# Designing a minibinder for a YvlB N-terminal domain protein

The target is a YvlB N-terminal domain-containing protein from Oceanithermus, and the sequence shown may be just one domain of it. The site spans a group of strands and the helices and loops beside them, mixing hydrophobic and acidic side chains.

Target sequence: MNEERKRILQMLAEGQITTEEAAELIEALGDAPHADAELRPGGPARLLRIYVHDPEDATEVKVNLPLALARFALKFIPEEQRAQIAEAGFDLDELLASLKSETPEGRLVELEQADGTRVIIEVV

Starting binder, 65 residues: SEEEARELAALKFLPPSMRRHLERRVDEIEREEGIRFTPRERRRMILRLVIRAGKDIAEALAEAQ

The predicted pose of the binder on its target:
């Protein structure tokens, strides 16, 4: 039994997640999402992708997570980090609501500036 | 007007509730600092807040991996 499945089952046993949530997470892990998804992007829109590029401070961050895992991870971001994000002006509850609804284009946030700054949050 | 259109095009998609949240945050900054932003300055503030929030969210999710 691998480590990822053990952690999910432990959270279920502790009552931190429901049986449906645990099943979703285990199914997402079985899809082997990270390395192969990068090489074979033609799968259905099942990944949360976040790309941030800020040339001002040389920031470049890429996140590719199976959607079920992303929804779970967003739900359990520690309160201190949630407060920090909310102070910057973003509401994680609104982001989660957007992830739970169907979007026609799969993009939730798109920003691009002439200086090369980019912020993209999308479901692929 | 042309520059205003370019600034609006920079933020191509944002849920309306999140946009309202950002507008409130800019209002708070004006009050705290005792200043009044022009409409152009308000739009630039909103863009910077989206960039900062995007960074914070991406970093939080990267740590969860």
């Amino acid at each position: 039994m691998n480590e990822e499945r053990k952690r999910i089952l432990q959270m279920l046993a502790e009552g931190q997640i429901t049986t449906e949530e645990a099943a979703e997470l285990i199914e997402a892990l079985g899809d082997a999402p990270h390395a192969d998804a990068e090489l074979r992007p033609g799968g259905p829109a099942r990944l949360l992708r976040i790309y941030v590029h800020d040339p001002e401070d040389a920031t470049e961050v890429k996140v590719n997570l199976p959607l079920a895992l992303a929804r779970f991870a967003l739900k359990f971001i520690p309160e201190e980090q949630r407060a920090q994000i909310a102070e910057a002006g973003f509401d994680l509850d609104e982001l989660l609501a957007s992830l739970k609804s169907e979007t026609p284009e799969g993009r939730l946030v798109e920003l691009e500036q002439a200086d090369g700054t980019r912020v993209i949050i999308e479901v692929v | 007007s042309e520059e205003e259109a370019r600034e609006l095009a920079a933020l191509k998609f944002l849920p309306p509730s999140m946009r309202r949240h950002l507008e409130r945050r800019v209002d708070e900054i004006e009050r705290e600092e005792g200043i009044r932003f022009t409409p152009r300055e308000r739009r630039r503030m909103i863009l910077r807040l989206v960039i900062r929030a995007g960074k914070d969210i991406a970093e939080a999710l990267a740590e969860a991996q």

None of these binders has been made or assayed, so all structures and effects on binding are computed. Each design is compared with the baseline, the best design up to that point.

## The binder's third helix

What does R48->H do in the binder's third helix? It is predicted to impair binding. R48 forms salt bridges with the target's D54 and E56, which a shorter, mostly neutral histidine would struggle to keep. That explanation is tentative, because the variant cannot be placed on the target with confidence.

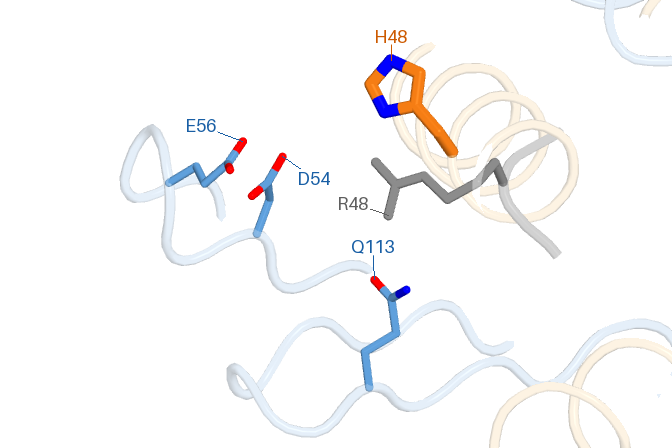
R48->H near target D54, E56 and Q113, with the old side chain gray, the new one orange and target residues blue. These views use one predicted model apiece and draw its polar contacts as dashes; the text follows the consensus of the predictions, so the two can differ.

How does A58->L fare, farther along the same helix? Predicted affinity is lower. A58 rests against the target's V61, and leucine may be too bulky for that spot, though there is no reliable model of the variant to show a clash.

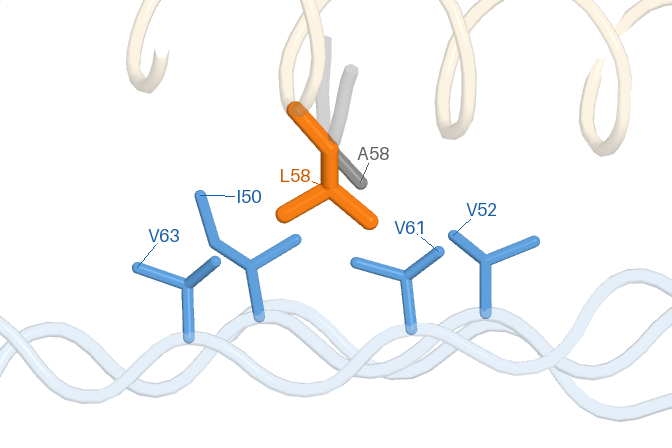
A58->L with target I50, V52, V61 and V63.

## The binder's strand and its neighbors

What follows from K12->R/L14->I, both in the binder's strand? Predicted binding is essentially unchanged, and the starting design remains the baseline. Arginine keeps lysine's backbone hydrogen bonding and salt bridge with the target's E110. L14 lies against target F90 and V109, whereas isoleucine only grazes L108 and V109. Some contacts elsewhere also disappear, with no evident net cost.

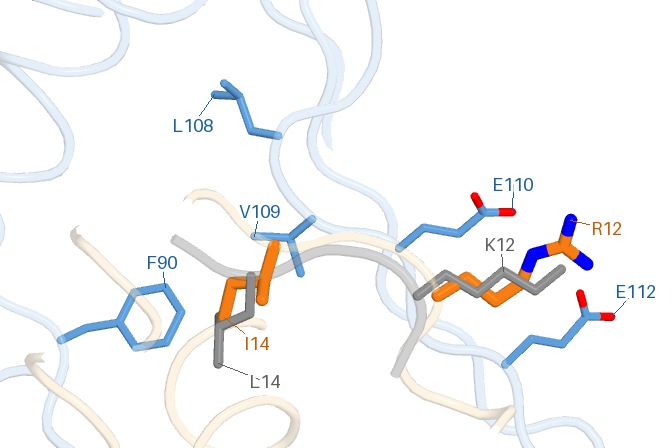
K12->R/L14->I with target F90, L108, V109, E110 and E112.

What about P15->S, in the loop just after the strand? Predicted binding is improved, and this becomes the baseline. Proline only brushes the target's S98 and L108, while serine sits against L108 and hydrogen bonds with it, backbone to backbone. Proline has no amide hydrogen to donate, so replacing it plausibly extends the pairing between binder and target strands. Elsewhere, binder R25 and R52 gain contact with target G89 and A88, respectively, while S17 loses its hydrogen bond to target E94.

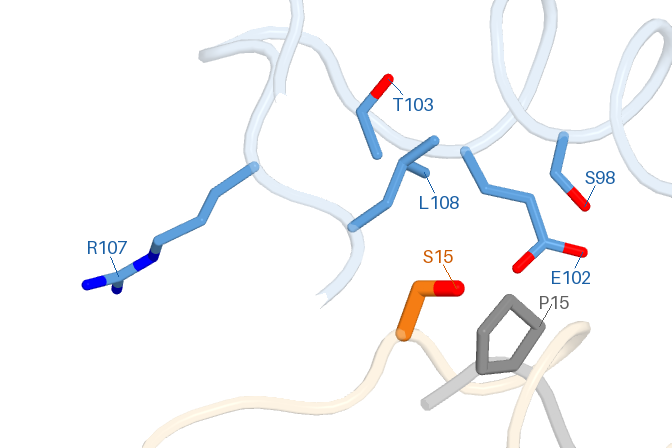
P15->S with target S98, R107 and L108.

Where does F13->M/I57->V, in the strand and third helix, leave the design? Predicted binding is far weaker, with no trustworthy bound structure. In the baseline, F13 lies along the target's R107 and L108, and I57 nestles among I85, F90, L92 and L95. Losing an aromatic ring and shortening a side chain in a hydrophobic pocket could each be costly, but their effects cannot be separated here.

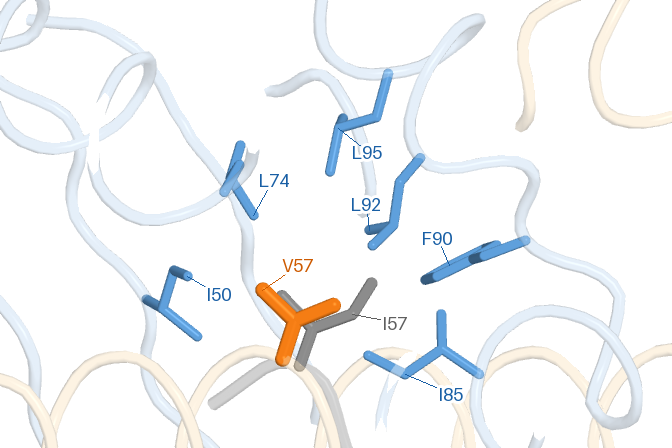
I57->V with target I85, F90, L92 and L95.

What is the effect of A10->Q, at the end of the first helix? Predicted binding is reduced. Glutamine keeps alanine's backbone hydrogen bonding with the target's E112 and adds contact with Q113. The contacts do not explain the decline, and they show that touching more of the target need not help.

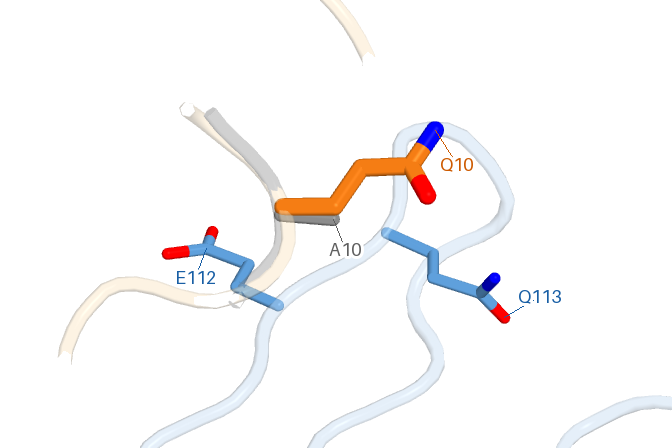
A10->Q with target E112 and Q113.

And K12->R on its own? It is predicted to destabilize the complex. In this baseline, K12 touches the target's E110 and E112 and forms a salt bridge with E112. Arginine keeps the backbone pairing but bridges to E110 and leaves E112. That shift may be the cost, which would fit the earlier neutral pair of changes, where lysine was already bridging to E110.

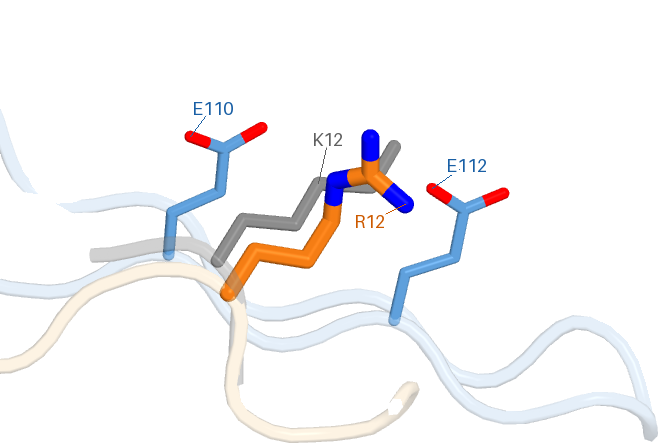
K12->R with target E110 and E112.

## Along the third helix

What happens with E63->K, near the binder's C-terminus? Predicted affinity is higher, so the change is carried forward. Both side chains make only glancing contact with the target's Q81. Elsewhere, binder A58 gains contact with target V52, and binder Q65 hydrogen bonds to the backbone of target K62. The benefit may be indirect, through a small shift of the helix or a charge better suited to an acidic target.

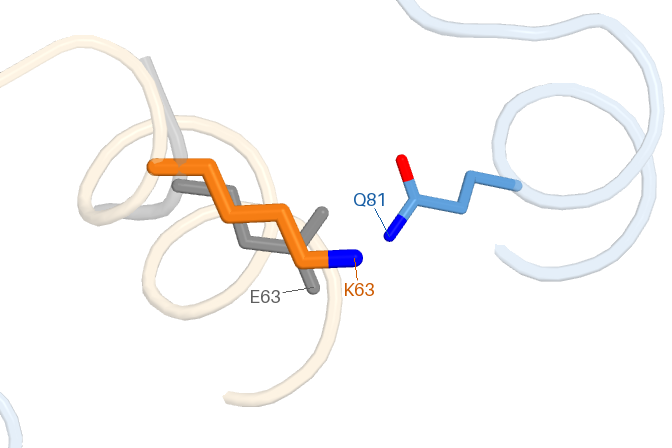
E63->K with target Q81.

How does the complex respond to K55->N, in the same helix? Predicted binding is much weaker. K55 stretches past the target's V52 and T59 to form salt bridges with D54 and D57. Asparagine has neither that reach nor the charge, a likely reason for the loss, although the variant's placement is uncertain.

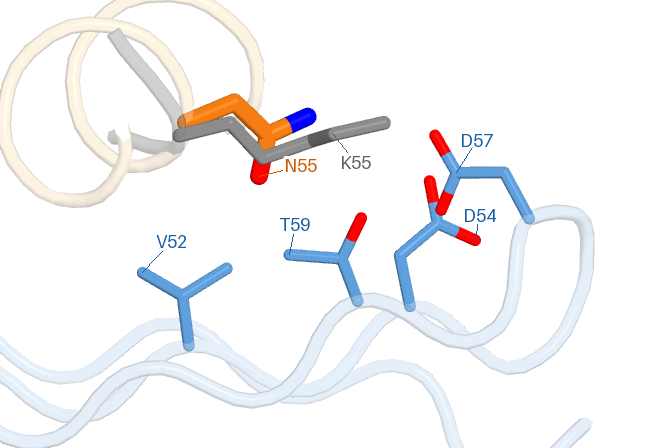
K55->N laid onto the baseline's pose, with target V52, D54, D57 and T59.

What does I51->M do, one turn earlier? It is predicted to impair binding severely, and no dependable bound arrangement emerges. I51 sits against L111 and T117 on the target's strands. Methionine is also hydrophobic, so these contacts offer no clear explanation for so large a drop.

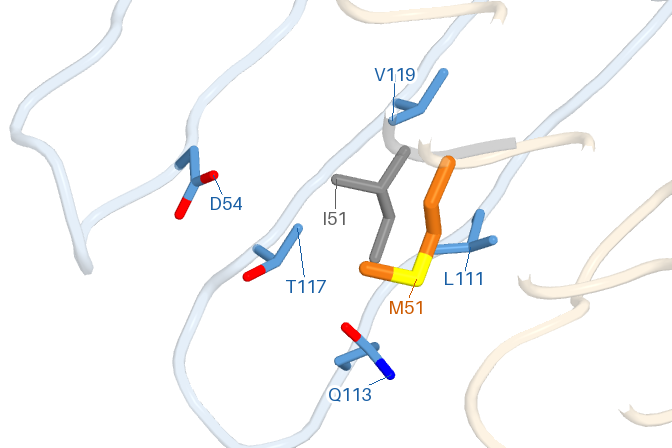
I51->M with target L111, T117 and V119.

## The second and third helices

What comes of H21->M/L47->I, in the second and third helices? Predicted binding is stronger, and both changes enter the baseline. H21 hardly reaches the target's G89, D91 and E94, but methionine settles against F90, D91 and E94. Isoleucine at 47 keeps leucine's contact with target L111, and binder M18 gains contact with target L108. Better coverage of F90 by a flexible nonpolar chain is a plausible cause, though neither change is tried alone.

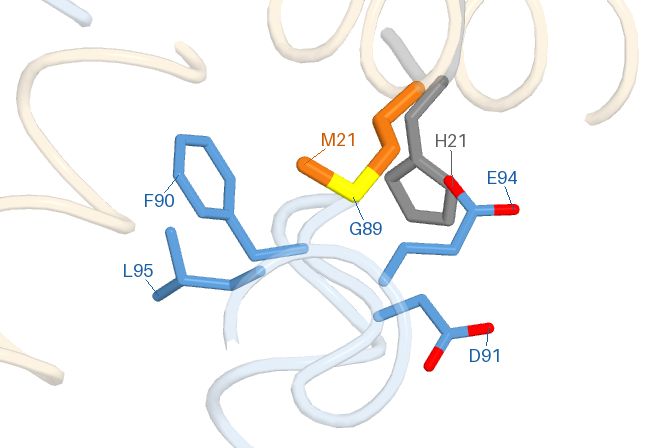
H21->M with target G89, F90, D91 and E94.

How does M18->I/D56->L fare, in the same two helices? The pair is predicted to stabilize the complex, and both changes are kept. Isoleucine at 18 holds on to the target's F90 and V109 but gives up methionine's contacts with L95 and L108. Leucine at 56 touches target Q84 as well as I85, the residue that aspartate lay against. Binder L14 and L22 also gain contact with target V109 and G89, respectively. Removing a charge beside I85 may help, as may a snugger fit around position 18, but the credit cannot be divided.

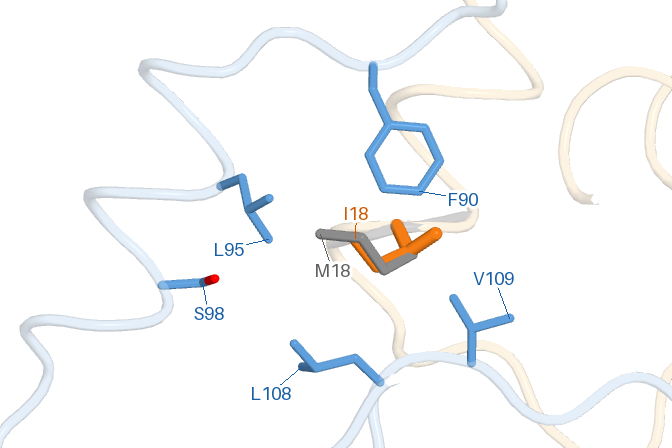
M18->I with target F90, L95, L108 and V109.

## Facing the target's strands and helices

What is the result of I51->V in the third helix? Predicted affinity is about the same, and the baseline stands. Valine reaches the target's L111 and T117 just as isoleucine does, so the extra carbon appears dispensable.

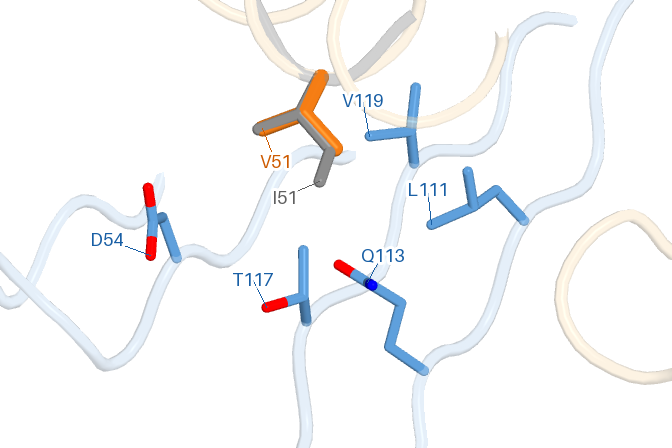
I51->V with target L111, T117 and V119.

What about L11->F/I51->S, in the loop before the strand and in the third helix? Predicted binding is reduced. Phenylalanine keeps leucine's contact with the target's L111, but serine only skims L111, Q113, T117 and V119. Binder V50 also loses touch with target L111, and binder L14 with target V109. A small polar residue at 51 probably leaves this surface poorly covered, though the larger ring at 11 could share the blame.

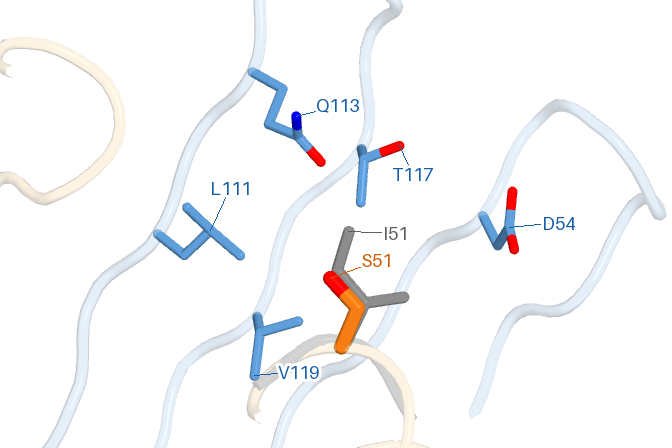
I51->S with target L111, Q113, T117 and V119.

How does I57->L play out in the third helix? Predicted binding is unchanged, so isoleucine stays. Leucine retains contact with the target's F90 and trades I85 for I50, while binder A53 gains contact with target A88. This pocket seems to accept either shape at the same hydrophobic volume.

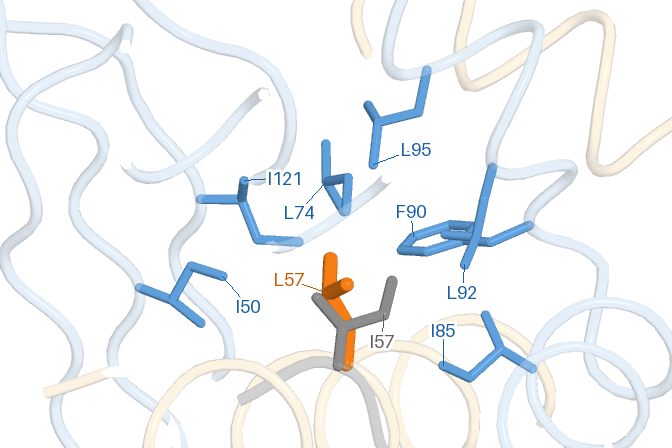
I57->L with target I50, I85 and F90.

What follows from F13->Y/I51->R, in the strand and third helix? Predicted affinity holds roughly level, and neither change is adopted. Tyrosine preserves phenylalanine's contacts with the target's R107 and L108 and its backbone pairing with E110. Arginine still lies against target L111 and T117, and adds salt bridges with D54 and E56 and a hydrogen bond to Q113. Its aliphatic stem may stand in for isoleucine, with the new polar contacts merely repaying the cost of shedding water. Since arginine fits in this design, length alone is unlikely to explain the result with methionine.

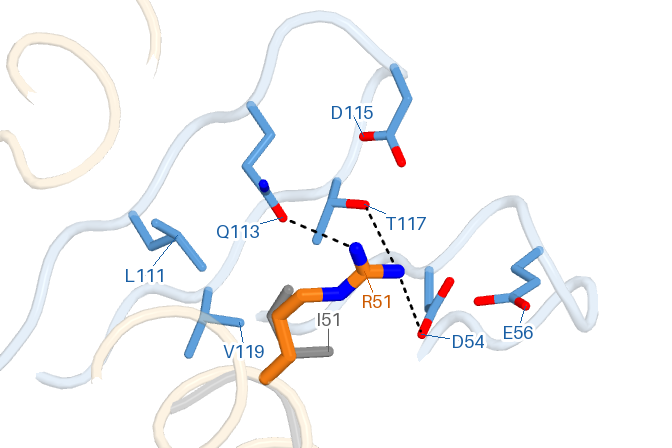
I51->R with target D54, E56, L111, Q113 and T117.

What does I18->E do in the second helix? Predicted affinity is far lower. I18 sits against the target's F90 and V109, a hydrophobic patch that methionine also covered. Glutamate would presumably bury a negative charge there without a partner, although the variant yields no reliable complex to inspect.

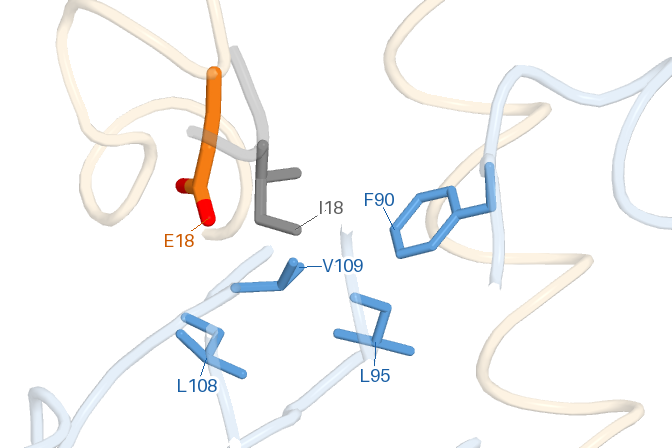
I18->E laid onto the baseline's pose, with target F90, L95, L108 and V109.

And L56->M, in the third helix? Predicted binding is about the same, and leucine is retained. Both side chains lie against the target's Q84 and I85, suggesting that this position is not particular about the shape of a nonpolar residue.

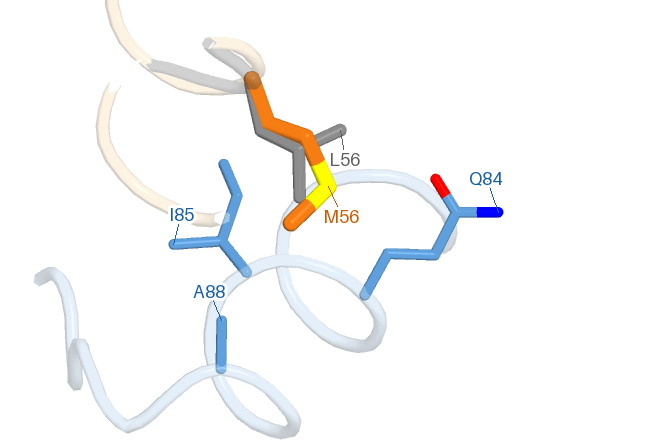
L56->M with target Q84, I85 and A88.

What is the effect of K12->L/K55->R, in the strand and third helix? The pair is predicted to destabilize the complex greatly, and its bound position is in doubt. Leucine removes the positive charge beside the target's E110. Arginine keeps the charge at 55, but its broader tip may not fit lysine's path past target V52 and T59 to D54 and D57. Either change, or both, could be responsible.

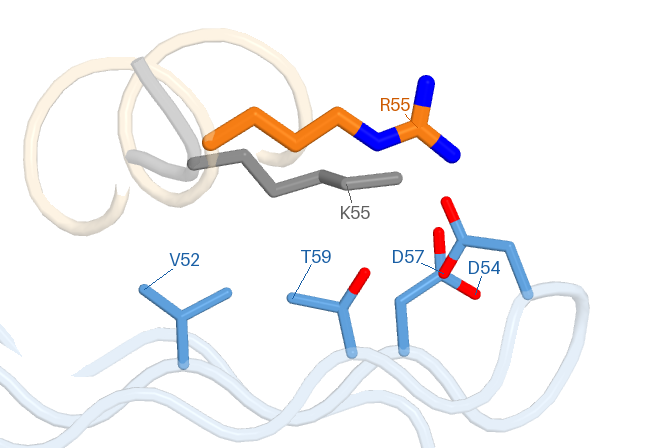
K55->R laid onto the baseline's pose, with target V52, D54, D57 and T59.

## What the target wants from a binder

The best design carries P15->S/M18->I/H21->M/L47->I/D56->L/E63->K. Its predicted binding is far stronger than that of the starting design, and its interface is modelled with confidence.

Final binder: SEEEARELAALKFLSPSIRRMLERRVDEIEREEGIRFTPRERRRMIIRLVIRAGKLIAEALAKAQ

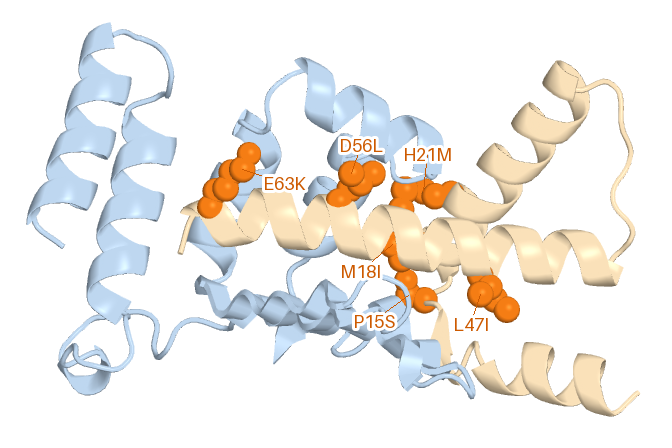
The whole final complex, with the target pale blue, the binder pale orange and side chains that differ from the start as orange spheres.

The predictions favor a binder that pairs its backbone with the target's strand, through binder positions 10, 12, 13 and 15 opposite target E112, E110 and L108. Serine suits 15 better than proline, and an aromatic ring appears to suit 13.

They also favor hydrophobic cover for the target's F90, V109 and I85, supplied by binder I18, M21, L22, L56 and I57, with methionine acceptable at 56 and leucine at 57. Binder L11, I47, V50 and I51 cover target L111, and valine, or arginine alongside Y13, can serve at 51. Lysine is the preferred residue at 55, facing target D54 and D57, and also at 12 and 63.

Changes the predictions advise avoiding are glutamate at 18, asparagine at 55, methionine at 51, leucine in place of the small A58, glutamine at 10 and histidine at 48. Serine at 51, methionine at 13, valine at 57, leucine at 12 and arginine at 55 also warrant caution, though each is seen only alongside another change.